Side-chain choices in a nanobody against an AsnC family transcriptional regulator

The surface that this nanobody covered on its target, an AsnC family transcriptional regulator from Pseudomonadota, consisted of a helical stretch, a short loop and an exposed strand. The binding changes described here were predicted by a computational model, as were the structures, and neither was observed experimentally.

Target sequence: MIERTVALLSTQKLGLSMTVFVEVKLSGHGRRYLAEFEEAIIGHPEVLECYTMAGGMDFMLKVVAQDIASYERFLRDHLLQLPHVHEAHSNIAMSTVKRTTELPLD

Starting nanobody: QWQLVESGGGLVQAGGSLRLSCTASGFTFDEVDFGWYRQTAGNEREWVAWIEPDGSTLYADSVKGRFTISRDNAKNTVYLQMNSLKPEDTAVYYCAALDRDLRRGRWMLYWGQGTPVTVSS

The predicted pose of the binder on its target:
Amino acid sequence: MIERTVALLSTQKLGLSMTVFVEVKLSGHGRRYLAEFEEAIIGHPEVLECYTMAGGMDFMLKVVAQDIASYERFLRDHLLQLPHVHEAHSNIAMSTVKRTTELPLD
Amino acid sequence: QWQLVESGGGLVQAGGSLRLSCTASGFTFDEVDFGWYRQTAGNEREWVAWIEPDGSTLYADSVKGRFTISRDNAKNTVYLQMNSLKPEDTAVYYCAALDRDLRRGRWMLYWGQGTPVTVSS
């Protein structure tokens, strides 16, 4: 039943003490706009997760950073350069209440 | 409702100068960071210059010594003075804003609609 076993690493001990969730809205929704944004995101290791969203915003990103200063450099140097972005809203995760890879097995 | 409106773009000969303006509303202007980015057809946006609320500035290497970013808090306006213009400076120039609320751990990023600049040789 077990496909594989992996170790979970402490982000705090790796110097990645901040997790930030970012909502992104693009300036257009054509297939080319979406594809170009998606391709650009793959090249950023700071972005751990990226989801397409229903509703008013187009994407949700999970980003890790060392501290506030390094996150703001990421905003200026990388996020603001992503193609077709019209606006983005970042929210820092204050604490982790629950995080698991365990599946609910009945 | 927030707004960022760029103006001052146009056609200019190489070696010339141009001053771009960005008027911001819907922000507490003196608490917001601003930047200029530029985009050529088919390319990503390139960072050009950045200005913090305290007036501290930062520039991309490609424009250092030629471009100056400034802010006028009384007019809610950010400027980009572009001197010694080159054909490779041809792009659409976008104003960007970073409005942050660190007490709530939030960053809001916004883009203007852009103003085209053409530098002819």

Residues were numbered sequentially along each chain, without an antibody numbering scheme. The binder's CDR3 lay alongside the target strand, with G105, W107 and L109 making backbone hydrogen bonds to target I92, S90 and A88, respectively. Framework W111 continued the pairing at target H86, while framework Y37, W47 and W50 covered target R76, L80 and Q81. Each variant was made from, and compared with, the working design, meaning the best nanobody up to that point.

The first variant, R100M in CDR3, was far less likely to bind, by the model. The arginine had formed a salt bridge with target E72, which neutral methionine could not replace. No reliable pose emerged, so the lost charge pair was only a likely cause.

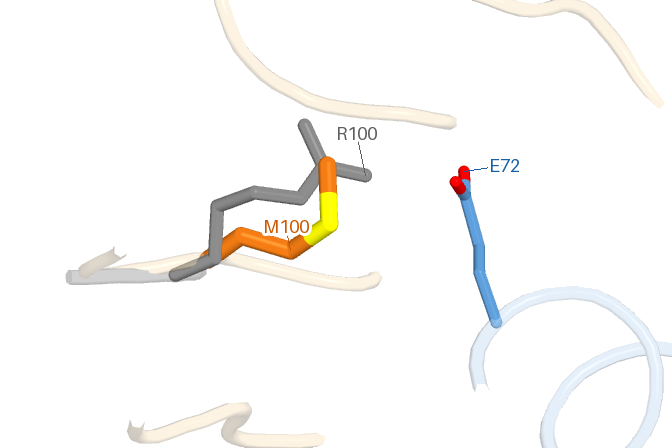
R100M is shown near target E72, with the old side chain gray, the new one orange and the target blue. Here and below, any dashes link polar atoms that lie close in one sampled model; the text follows the consensus of the predictions, so the two can differ.

G105S was computed to be strongly unfavorable. Glycine had paired with the backbone of target I92, and the serine variant could not be placed with confidence. The position may have needed glycine's small size or backbone freedom.

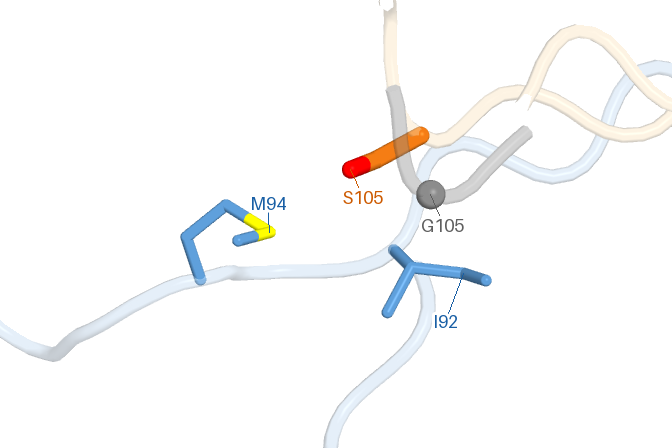
G105S is shown with target I92 and M94.

Changing two CDR3 residues, L98K and R106Q, gave a variant far inferior by the score. Leucine had rested against target L75, and arginine had hydrogen-bonded to target N91. A charge beside nonpolar L75 was plausibly costly, but the pose was uncertain and the changes were not separated.

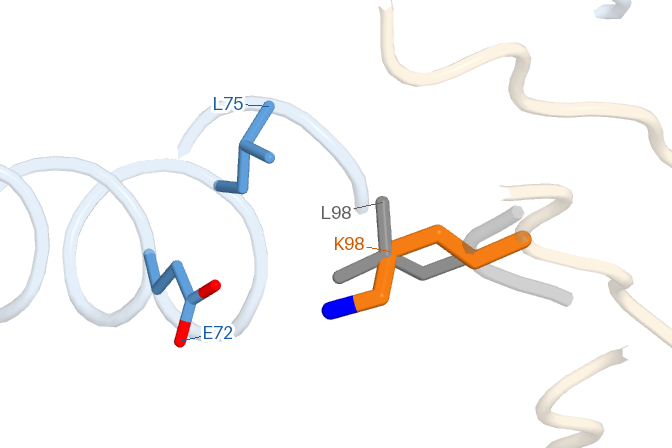
L98K is shown with target E72 and L75.

With L102W, also in CDR3, the nanobody was expected to be a weaker binder. Leucine had only grazed target E72, and tryptophan yielded no dependable pose, leaving the result unexplained by contacts.

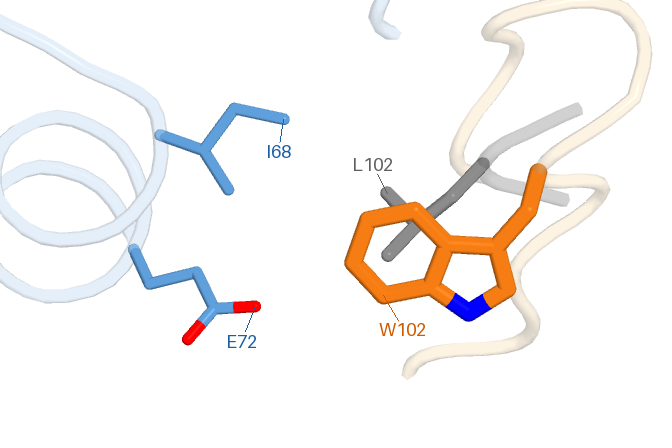
L102W is shown with target I68 and E72.

R100Y with Y110T was computed to be highly unfavorable. The pair removed both the positive charge facing target E72 and the CDR3 ring lying against target E87. Although the new arrangement was unresolved, a second setback on replacing R100 suggested that its salt bridge mattered.

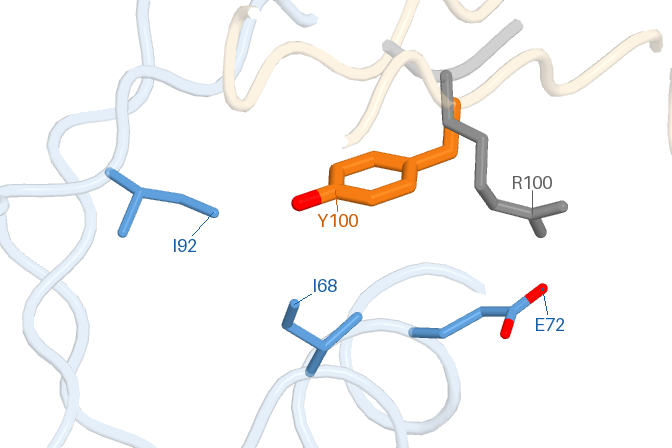
R100Y is shown with target I68, E72 and I92.

By the model, L98I with R106G was much less likely to bind. The original side chains had met target L75 and N91, and no trustworthy pose showed what replaced those contacts. Glycine offered no side chain for hydrogen bonding and may have loosened the loop, though isoleucine could also have contributed.

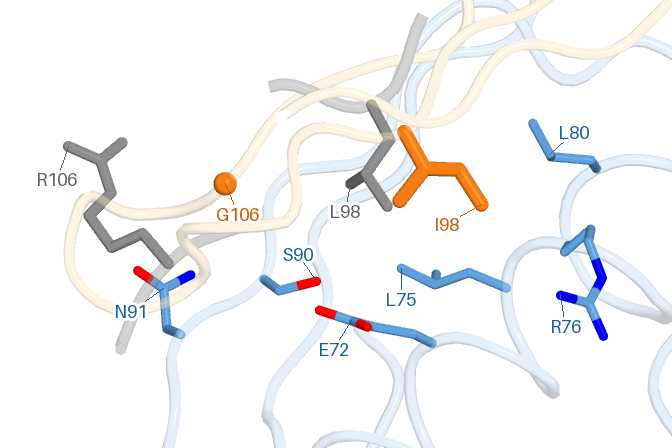
L98I and R106G are shown with target residues including L75 and N91.

W107I with M108D was expected to give a stronger binder. Tryptophan had spread across target I68, Y71, E72, L75 and S90 and hydrogen-bonded to E72. The smaller isoleucine retained Y71, L75 and the backbone pairing with S90, and its backbone made a further bond to that serine. Aspartate stayed against target H89, as methionine had, while adding a hydrogen bond, a natural role for a carboxylate beside histidine. Binder Y110 also reached H89, and binder L109 lost target L79. Together the changes may have seated CDR3 better along the strand, and both entered the working design.

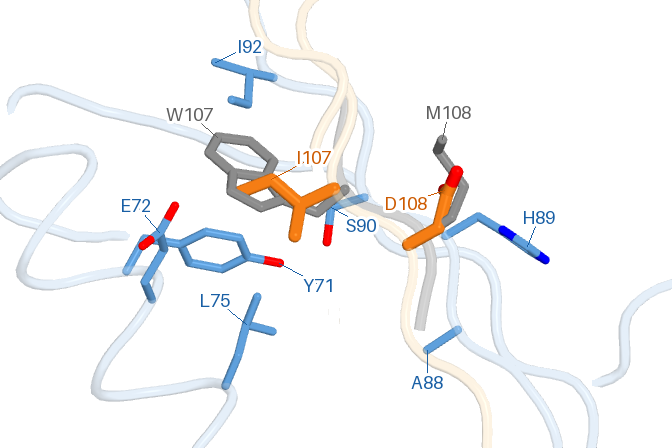
W107I and M108D are shown with target residues including Y71, L75, H89 and S90.

L109P was far inferior by the score. Leucine had touched target L75, L80 and A88 and paired with the backbone of A88. Proline, lacking an amide hydrogen, lost that pairing as well as the L75 contact, which probably disrupted the strand. Elsewhere, binder W2 left target H86 and E87, and binder D33 came near the like charge of target E72.

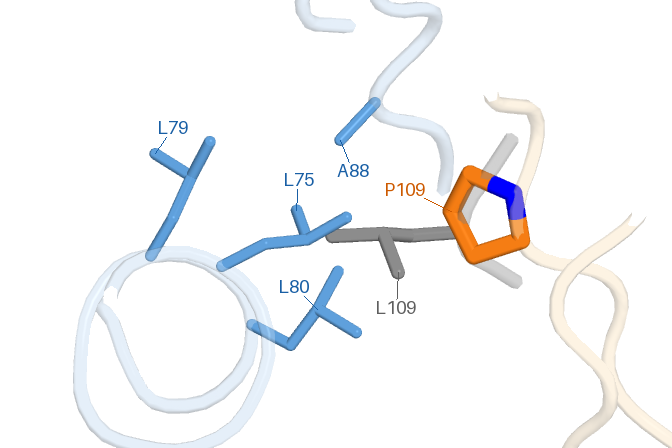
L109P is shown with target L75, L79, L80 and A88.

I107K made the nanobody much less likely to bind, by the model. Isoleucine had nestled against target Y71 and L75, a largely nonpolar patch where lysine's charge would presumably be hard to bury. No convincing pose was available to check this.

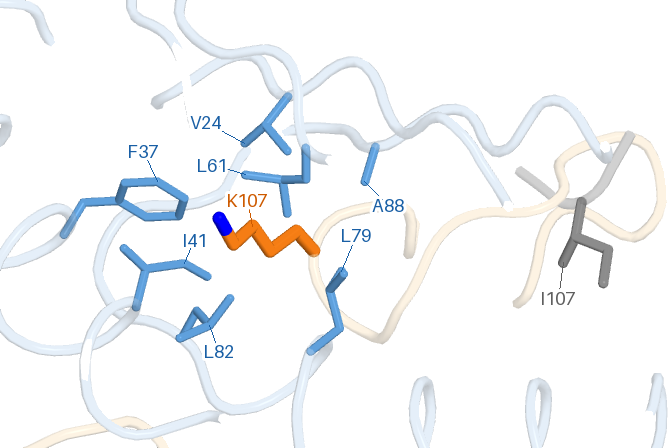
I107K, laid onto the earlier design's pose, is shown with target residues including F37, L79, L82 and A88.

L109T was computed to be favorable. Threonine gave up leucine's packing against target L75 and A88, but kept target L80 and the backbone pairing, and added a hydrogen bond from its hydroxyl to the A88 backbone. Binder W111 also regained a bond to the backbone of target V85. A small, strand-favoring residue able to bond to the strand edge apparently suited this site, and T109 joined the working design.

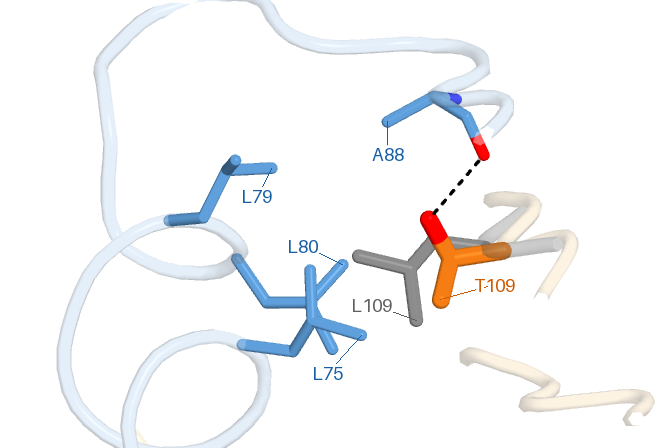
L109T is shown with target L75, L79, L80 and A88.

I107W, a return to the starting residue, was expected to give a much weaker binder. In the working design, isoleucine now lay against target Y71 and E72. Tryptophan touched target I68, E72, L75 and I92, but lost Y71 and the additional bond to S90. This variant isolated the value of I107 in this background and suggested that fit beside the strand mattered more than breadth of contact.

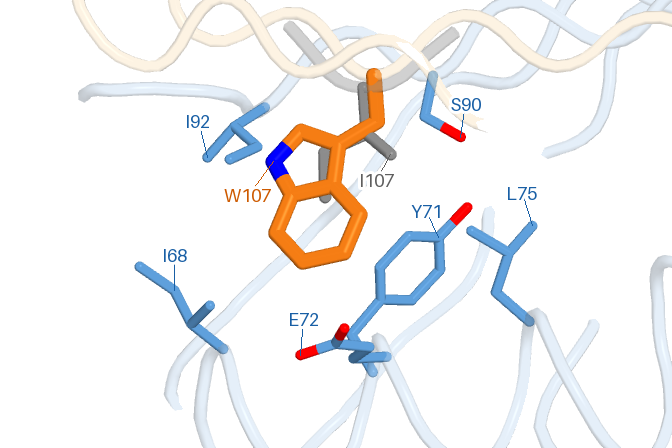
I107W is shown with target I68, Y71, E72, L75, S90 and I92.

By the score, D108V with T109Y was greatly inferior. The changes took away the side chains that had hydrogen-bonded to target H89 and A88, and no clear binding geometry remained. Lost bonds or crowding by tyrosine could have been responsible.

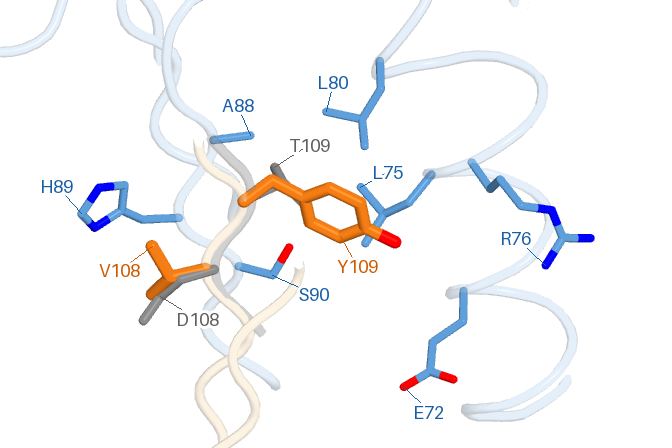
D108V and T109Y are shown with target residues including L80, A88 and H89.

The variant carrying L98I and L102N was far less likely to bind, by the model. Position 98 remained at the fringe of target L75, while asparagine lost the contact that L102 now made with target I68. Binder I107 also lost target E72 and its additional bond to S90, although T109 gained target L75. The pair may have shifted the loop off its preferred seat.

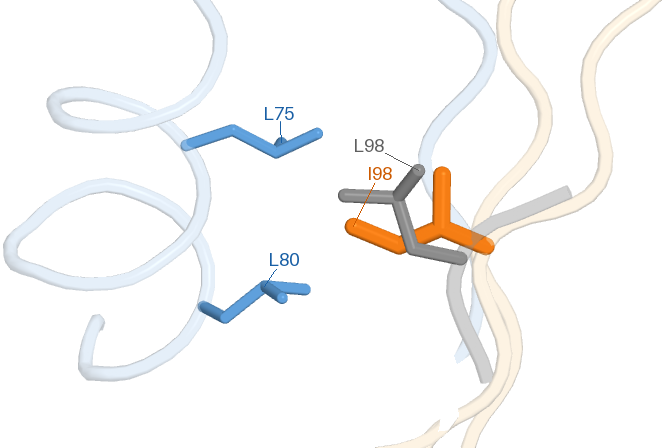
L98I is shown with target L75 and L80.

L102M with I107T was computed to be very unfavorable. Methionine did not hold on to target I68, and threonine kept the backbone pairing with target S90 but none of isoleucine's packing on Y71 and E72. New contacts from binder L98 and T109 to target L75 seemingly could not compensate.

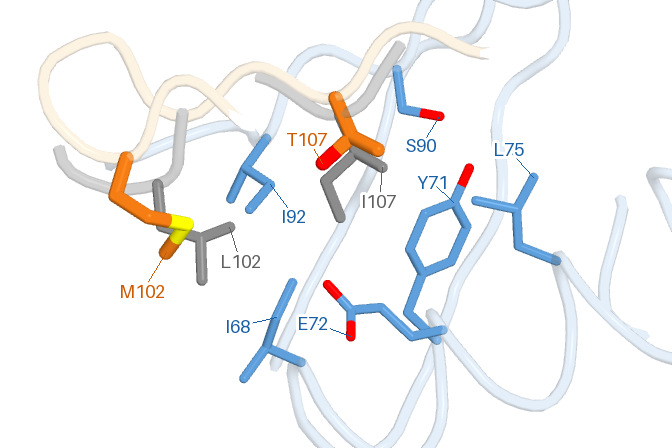
L102M and I107T are shown with target residues including I68, Y71, E72 and S90.

Two tyrosines, L98Y and L102Y, produced a variant inferior by the score. Y98 reached target L80, where leucine had merely brushed L75, and Y102 kept target I68 while adding packing and a hydrogen bond to E72. However, binder W50 lost L80 and binder I107 lost its additional S90 bond, so the rings may have displaced more useful interactions.

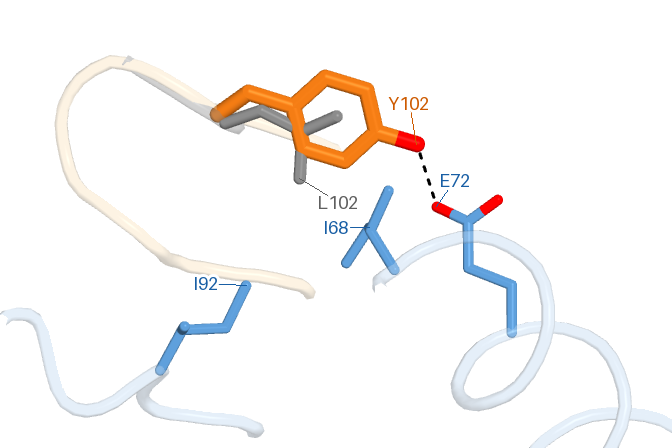
L102Y is shown with target I68, E72 and I92.

Y110T alone was expected to yield a weaker binder. Tyrosine had lain across target E87 and H89, whereas threonine scarcely reached target H86 and E87. Binder W2 also slipped off the strand, and W50 off target L80. The ring probably both covered the strand and steadied nearby contacts.

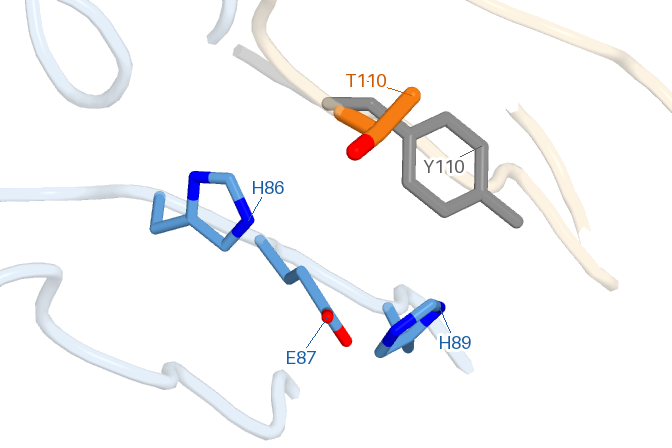
Y110T is shown with target H86, E87 and H89.

The best design overall therefore carried W107I, M108D and L109T. By the model it was far more likely to bind than the start, and its interface was predicted with moderate confidence.

Final nanobody: QWQLVESGGGLVQAGGSLRLSCTASGFTFDEVDFGWYRQTAGNEREWVAWIEPDGSTLYADSVKGRFTISRDNAKNTVYLQMNSLKPEDTAVYYCAALDRDLRRGRIDTYWGQGTPVTVSS

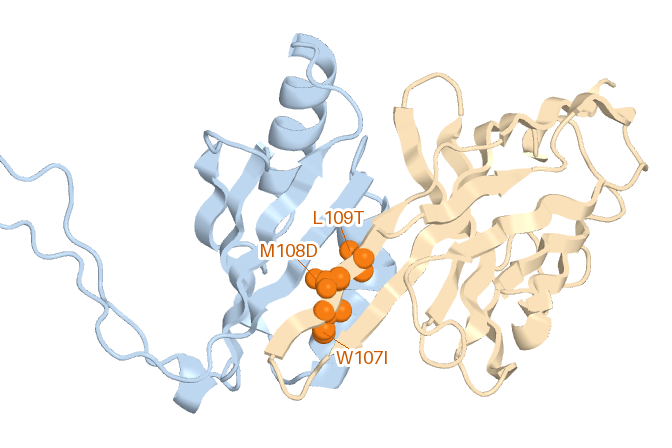
The whole final complex is shown with the target pale blue, the binder pale orange and the side chains that differ from the start as orange spheres.

Against this target, the predictions favored a binder whose backbone paired with the strand from target H86 to I92, while framework aromatics covered the region around target L80. Along that pairing they preferred compact, nonpolar isoleucine at binder position 107, a small hydrogen-bonding threonine at 109 and an aromatic ring at 110. Aspartate at 108 appeared to suit target H89, although it was never tested alone. They also favored keeping glycine at 105 and a positive charge at 100, opposite target E72. Binder L102 was best left in place, as were L98 and R106 on the less direct evidence of paired changes. The choices to avoid, by these predictions, were proline within the paired strand, lysine or tryptophan at 107, and larger rings at 98 and 102, even where they added contacts.